# Shaping a minibinder for the hemophore HasA

HasA is a protein that *Serratia marcescens* secretes to scavenge heme. The site considered here combines loops, strands and a stretch of helix, with many aromatic side chains among them.

Target sequence: MAFSVNYDSSFGGYSIHDYLGQWASTFGDVNHTNGNVTDANSGGFYGGSLSGSQYAISSTANQVTAFVAGGNLTYTLFNEPAHTLYGQLDSLSFGDGLSGGDTSPYSIQVPDVSFGGLNLSSLQAQGHDGVVHQVVYGLMSGDTGALETALNGILDDYGLSVNSTFDQVAAATAVGVQHADSPELLAA

The starting minibinder, 88 residues long: SERERERKREEARKRKKEAKKRMKKLVKKFKKGRDELSDGERAKRKKKLKKAMQRALIRASFADGDDEDENGKSTKEEMEKILNLFDQ

Predicted starting complex, target first:
């Protein structure tokens, strides 16, 4: 599945970097402490208890800001390497208001941004060094660095980066160019 | 550093303790109305309770990231002990 972005039009002029920084600042970090999430939908897996097609979490800081990771994900709660999220990460969605997760998939009530076709994978044996773990754990910690590194790896094939705007990324990915020899200096 | 590593371990112990408290609160919440349920309905509710408890444990351990809990068997046994309070 090819890389894609979907975004509310108000973010068209934002760079990916600026949006993720703004989201992370609002989401907070894990030190807003386990157990501060009350009766709000705190997330978890959809499709299983320790694995599923989605893993989602809402902010302990405000109980509204959320992300949903999609793909085929597994967590090592009782086995080694311990405390590791691994598998296939295909999509990430960001916004406000986490719903679903019981009888229906997780969704975000007020979506901001989603990335599709990430095609990131980690093996269980990689533990915390796996890219899937680092991306999702980073987001939970208010640190978008691992995600931005992964996005830059993908976007480099389009001549873009996380400093590109969502409009620029959407335009480039719509034509499906990869490993292009047409940077600006090769103008058409 | 050694000092930062020790601080992170103390925070992890604190999160684990809070997760245990959360699991006990979940048992108490799920026991409300239990006696009015059929045996099949009780089993279904206990499965939902188990999922909620596992969700709390995942969040506690995953958020730490650096927790080298060598007691995975102990964690599972402790969770199951708390879960079985539902039957009492």
């Amino acid at each position: 599945m090819a890389f894609s972005v979907n975004y509310d039009s108000s973010f068209g002029g934002y760079s990916i970097h600026d949006y993720l920084g703004q989201w992370a600042s609002t989401f907070g970090d894990v030190n807003h402490t386990n157990g501060n999430v009350t009766d709000a939908n705190s997330g978890g897996f959809y499709g299983g208890s320790l694995s599923g097609s989605q893993y989602a979490i809402s902010s302990t800081a405000n109980q509204v800001t959320a992300f949903v990771a999609g793909g085929n994900l597994t967590y090592t709660l009782f086995n080694e390497p311990a405390h590791t999220l691994y598998g296939q990460l295909d999509s990430l969605s960001f916004g406000d208001g986490l719903s679903g997760g019981d009888t229906s998939p997780y969704s975000i009530q007020v979506p901001d941004v989603s990335f599709g076709g990430l095609n990131l994978s980690s093996l269980q044996a990689q533990g915390h060094d796996g890219v899937v773990h680092q991306v999702v754990y980073g987001l939970m910690s208010g640190d978008t660095g691992a995600l931005e590194t992964a996005l830059n790896g993908i976007l480099d094939d389009y001549g873009l980066s996380v400093n590109s705007t969502f409009d620029q990324v959407a335009a480039a990915t719509a034509v499906g160019v990869q490993h292009a020899d047409s940077p600006e200096l090769l103008a058409a | 550093s050694e000092r930062e590593r020790e601080r992170k371990r103390e925070e992890a112990r604190k999160r684990k303790k809070e997760a245990k408290k959360r699991m006990k609160k979940l048992v108490k919440k799920f026991k409300k109305g239990r006696d009015e349920l059929s045996d099949g309905e009780r089993a279904k509710r206990k499965k939902k309770l188990k999922k909620a408890m596992q969700r709390a444990l995942i969040r506690a351990s995953f958020a730490d990231g650096d927790d080298e809990d060598e007691n995975g068997k102990s964690t599972k046994e402790e969770m199951e002990k708390i879960l079985n309070l539902f039957d009492q």

All structures and outcomes here are computed rather than measured, with each mutation's effect inferred from a predicted interface. Each design is built on the running best, initially the starting sequence.

## Helix 2 and the loop beyond it

Given isoleucine in place of both Gln54 and Met79 of the binder, the model expects greatly diminished binding. Gln54, on helix 2, had hydrogen-bonded to target Ser49 and rested against Leu50 and Leu77, while Met79, on helix 3, touched target Phe78. The mutant has no reliable placement. Isoleucine cannot make that hydrogen bond, but either mutation could be responsible.

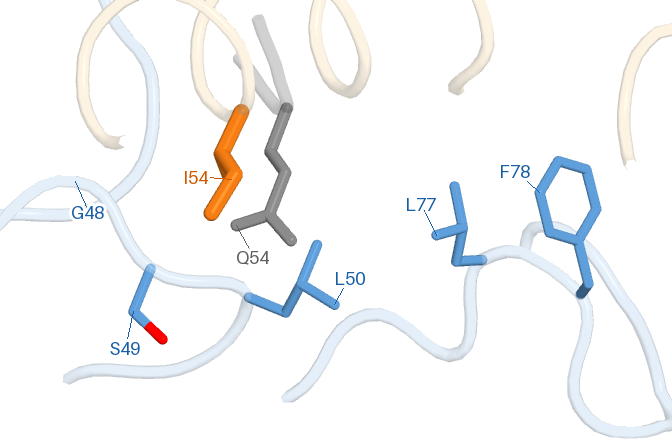
Isoleucine (orange) in place of binder Gln54 (gray), with target Ser49, Leu50, Leu77 and Phe78 in blue. Dashes in these pictures mark polar contacts in a single prediction; only those that persist from model to model count as bonds in the text.

Leucine in place of Arg59, with proline in place of Gly72, is flagged for a possible slight loss of predicted affinity. Leucine keeps arginine's contact with target Ile57 and adds Met140, but gives up hydrogen bonds to the backbone of Ser42 and Ser58. Proline, on helix 3, settles against target Phe78. The binder shifts, and the added nonpolar contact apparently falls just short of compensating.

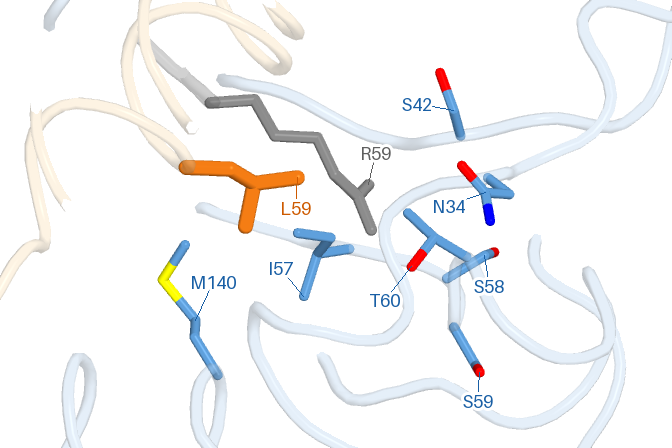
Leucine in place of binder Arg59, with target Ser42, Ile57, Ser58 and Met140.

For the binder carrying tryptophan in place of Phe62 and threonine in place of Gly65, predicted association is on par with the running best. Loop residue Phe62 nestles among target Tyr55, Tyr75, Leu85, His133, Tyr137 and Met140. Tryptophan fills much the same pocket and hydrogen-bonds to Tyr55, while threonine meets Tyr137. The pocket seems to accept either aromatic ring.

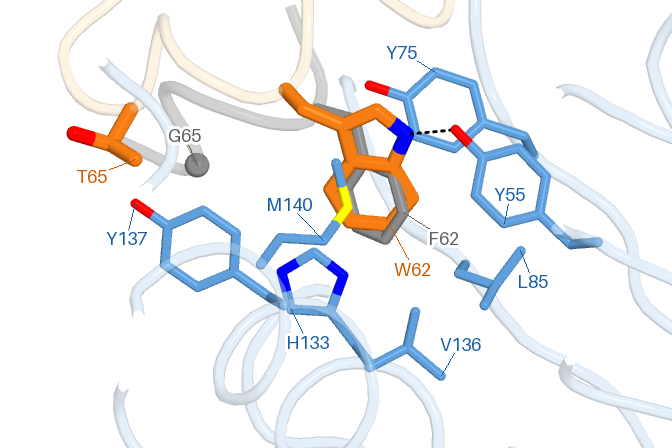
Tryptophan and threonine in place of binder Phe62 and Gly65, with target Tyr55, Tyr75, Tyr137 and Met140.

Glycine in place of Ser61 shifts modelled binding sharply for the worse. The serine, at the end of helix 2, had hydrogen-bonded to target Tyr75 and touched His83; without it, the model cannot dock the binder with confidence. Glycine removes the side chain and may also loosen the helix just before Phe62.

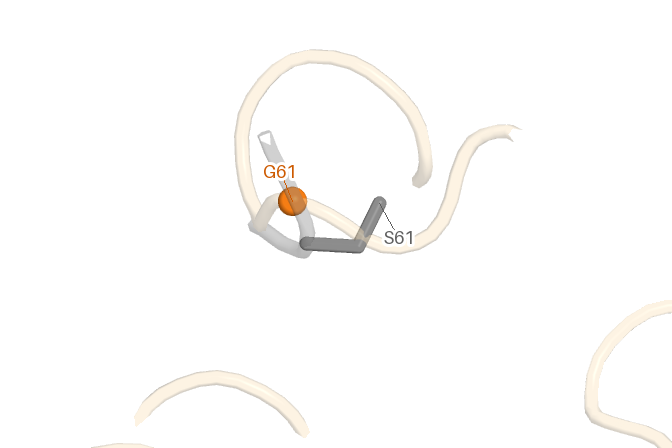
Glycine in place of binder Ser61, with the old binder laid onto the new pose.

The predicted effect of glutamate in place of binder Asp39, with isoleucine in place of Gln54, is detrimental. Binder Asp39, on helix 2, had no steady target contact, and the new pose is uncertain. Both designs with Ile54 have now lost ground, which casts suspicion on a branched, nonpolar residue beside target Ser49, though neither isolates it.

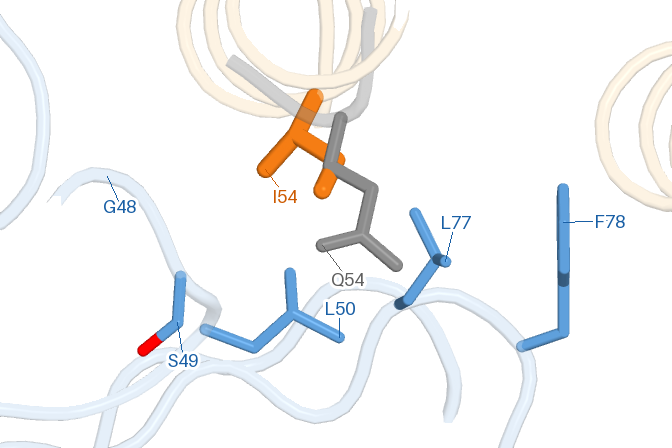
Isoleucine in place of binder Gln54, with target Gly48, Ser49, Leu50 and Leu77.

Given tyrosine in place of Ser61 and asparagine in place of Asp69, the model expects essentially unaltered binding. Tyrosine still touches target His83 but drops the hydrogen bond to Tyr75, and loop residue 69 loses its faint brush with His83. As the binder shifts, its Arg22 gains a salt bridge to target Asp39, perhaps offsetting packing lost by binder Ile58 and Phe62.

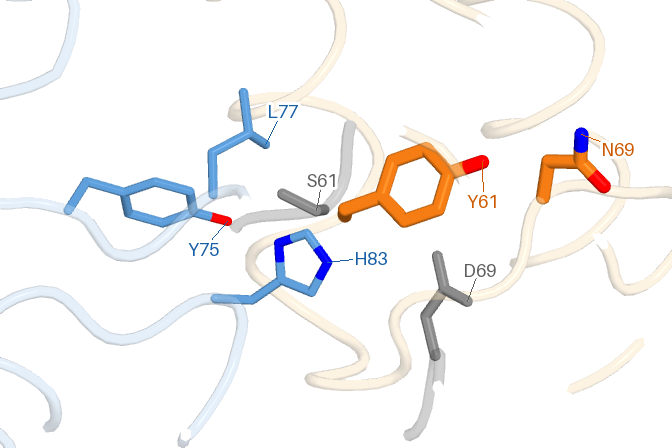
Tyrosine and asparagine in place of binder Ser61 and Asp69, with target Tyr75, Leu77 and His83.

Glutamine in place of both Arg59 and Ala60 is flagged for a possible large loss of predicted affinity. No dependable pose emerges. Glutamine lacks the reach and charge that arginine brought to the target backbone, yet leucine lacked them too and that design slipped only slightly. Added bulk at position 60, where alanine just grazed target Asn34, may therefore contribute.

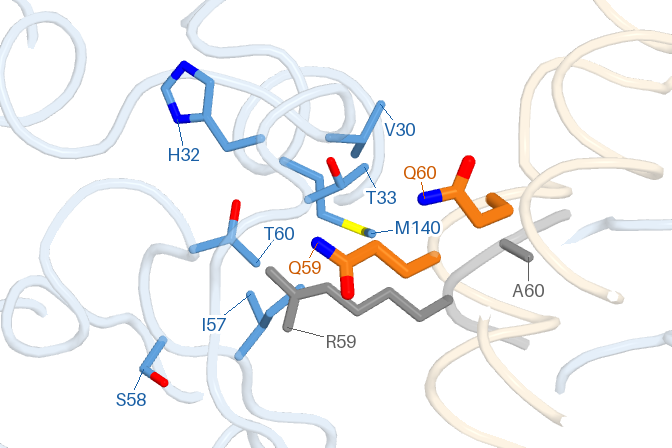
Glutamines in place of binder Arg59 and Ala60, with target His32, Thr33, Ile57 and Ser58.

## The binder's loop and its flanking helices

For the binder carrying valine in place of Ala63 and methionine in place of Lys76, predicted association is strongly disfavored relative to the running best. Ala63 had touched target Val30 and made a backbone hydrogen bond to Tyr137, while Lys76, on helix 3, lay against target Phe78. Valine may crowd the loop, but the pose is too uncertain to show a cause.

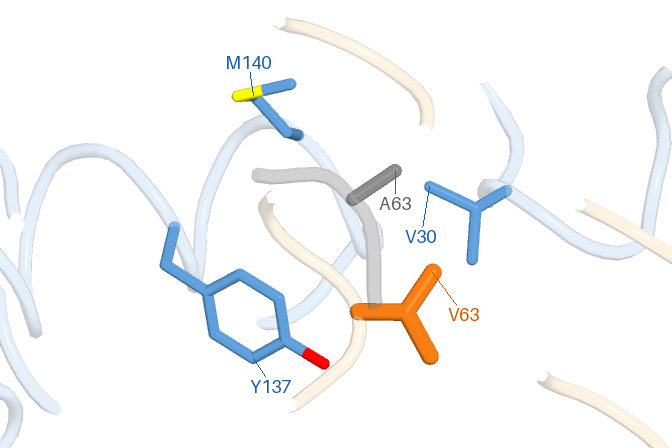
Valine in place of binder Ala63, with target Val30, Tyr137 and Met140.

Glycine in place of Ala63, with glutamate in place of Thr75, shifts modelled binding sharply for the better, and both are carried forward. Glycine trades alanine's contacts for a backbone-to-backbone hydrogen bond with target His83. Where threonine only grazed target Phe78, glutamate lies against that ring and also hydrogen-bonds to His83. A more flexible loop and a longer polar side chain could both help. Binder Ser61 loses its hydrogen bond to target Tyr75, so that bond appears dispensable.

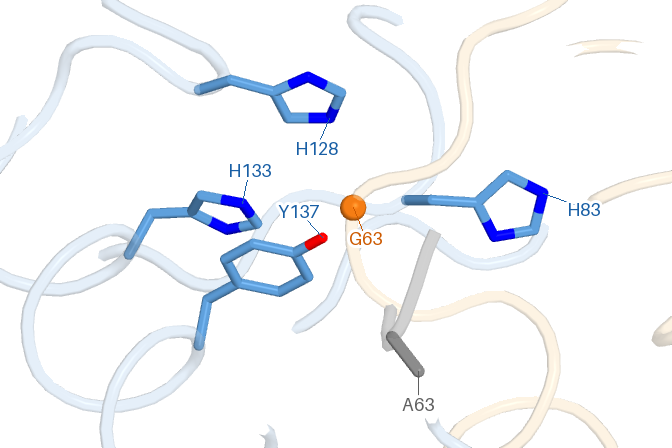
Glycine in place of binder Ala63, with the old binder overlaid on the new pose beside target His83, His128, His133 and Tyr137.

The computed effect of lysine in place of Glu18, with tyrosine in place of Ser61, is detrimental. Position 18, on helix 1, only skims the target either way, and tyrosine keeps serine's contact with target His83. As in the earlier Tyr61 design, the binder shifts and its Phe62 loses target Tyr55, suggesting that the larger ring displaces its neighbors.

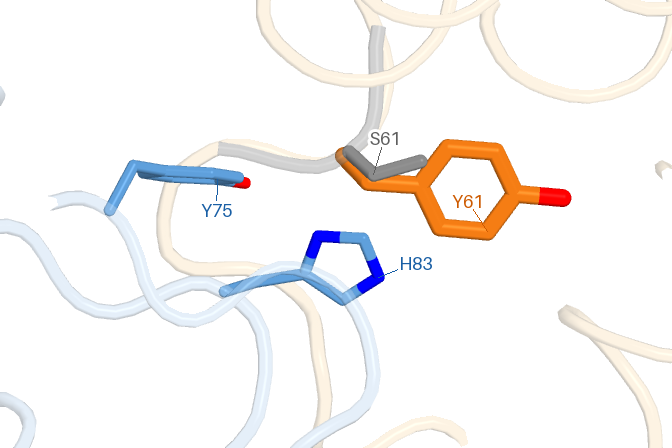
Tyrosine in place of binder Ser61, with target Tyr75 and His83.

Given threonine in place of Gly65 and valine in place of Lys76, the model expects about the same binding, so neither is kept. Threonine stays at the margin, near target His128. Valine retains target Phe78 and adds Leu77, but binder Gln54 and Leu57 lose that same leucine, so the packing seems merely redistributed.

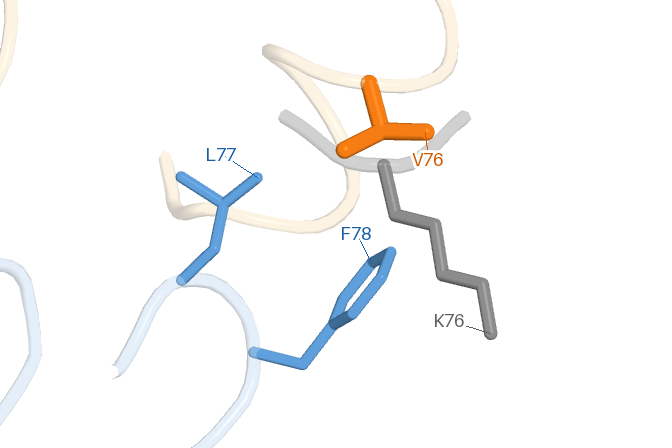
Valine in place of binder Lys76, with target Leu77 and Phe78.

Tyrosine in place of Glu70 is flagged for a possible gain in predicted affinity and joins the running best. The loop glutamate had no steady partner, whereas tyrosine lies against target Ala82 and His83. This mutation acts alone and so earns the credit. Its ring probably covers unused surface, and removing a negative charge may ease repulsion near target Glu80.

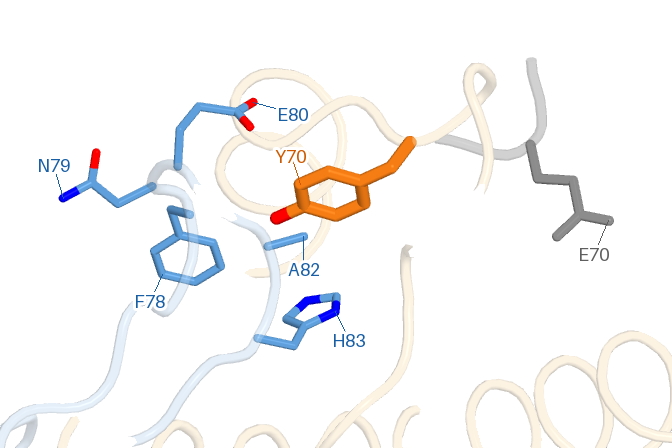
Tyrosine in place of binder Glu70, with the old binder overlaid on the new pose beside target Glu80, Ala82 and His83.

For the binder carrying arginine in place of Glu11 and alanine in place of Gly63, predicted association is disfavored. Position 11, on helix 1, loses only a glancing contact with target Asn31. Alanine's backbone bonds to target His128 and His133, but binder residues 63 and 64 both give up hydrogen bonds to His83. This fits a preference for glycine, without isolating it.

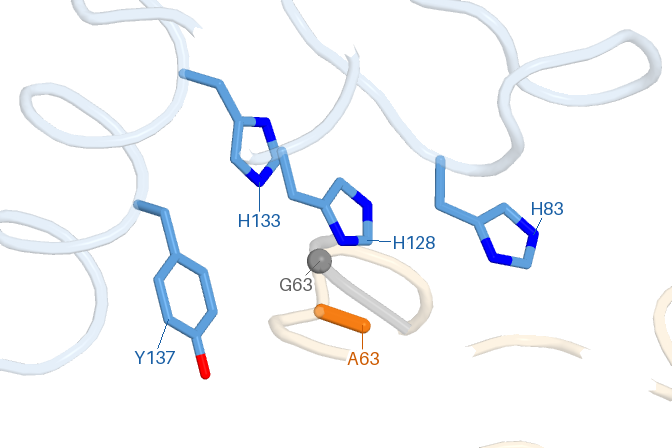
Alanine in place of binder Gly63, with target His83, His128, His133 and Tyr137.

## Helix 2 beside target Ser49

Histidine in place of both Gln54 and Arg55 shifts modelled binding favorably, and both are kept. His54 preserves glutamine's hydrogen bond to target Ser49 and its contacts with Leu50 and Leu77, while reaching Phe78. His55 exchanges arginine's bond to the backbone of target Gly43 for bonds to the backbone of Phe45 and Ser49. Rings that both pack and hydrogen-bond plausibly suit this mixed surface, though their separate contributions are unknown.

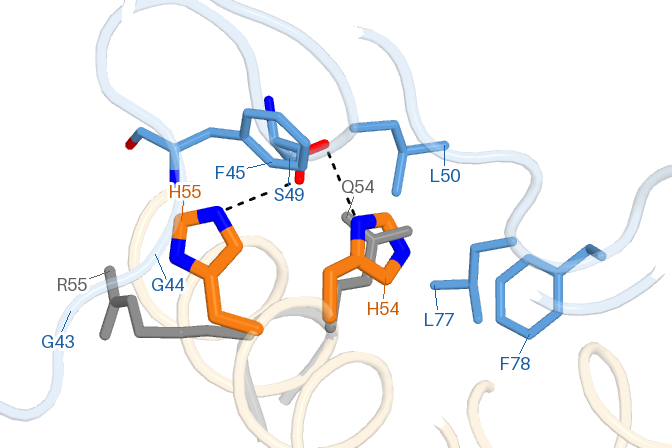
Histidines in place of binder Gln54 and Arg55, with target Gly43, Phe45, Ser49, Leu50, Leu77 and Phe78.

## The whole interface

The best design overall carries His54, His55, Gly63, Tyr70 and Glu75, and is predicted to bind far better than the start.

Its sequence: SERERERKREEARKRKKEAKKRMKKLVKKFKKGRDELSDGERAKRKKKLKKAMHHALIRASFGDGDDEDYNGKSEKEEMEKILNLFDQ

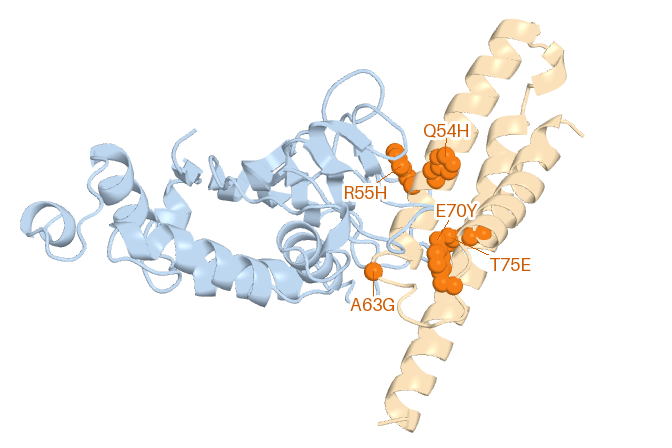
The final complex, with the target pale blue, the binder pale orange and the changed side chains as orange spheres.

The predictions favor a nonpolar center: an aromatic residue at binder position 62 in the tyrosine-lined pocket, with Leu57 and Ile58 against target Leu77. Around it, they favor side chains that both pack and hydrogen-bond, namely the histidine pair at 54 and 55 and arginine at 59. Target His83 is best served by serine at 61, tyrosine at 70, and glycine at 63 paired with glutamate at 75, while helix 3 covers target Phe78.

The clearest thing to avoid is glycine at 61. Less certainly, since each came with a second mutation, the predictions also discourage isoleucine at 54, glutamines at 59 and 60, and alanine or valine at 63.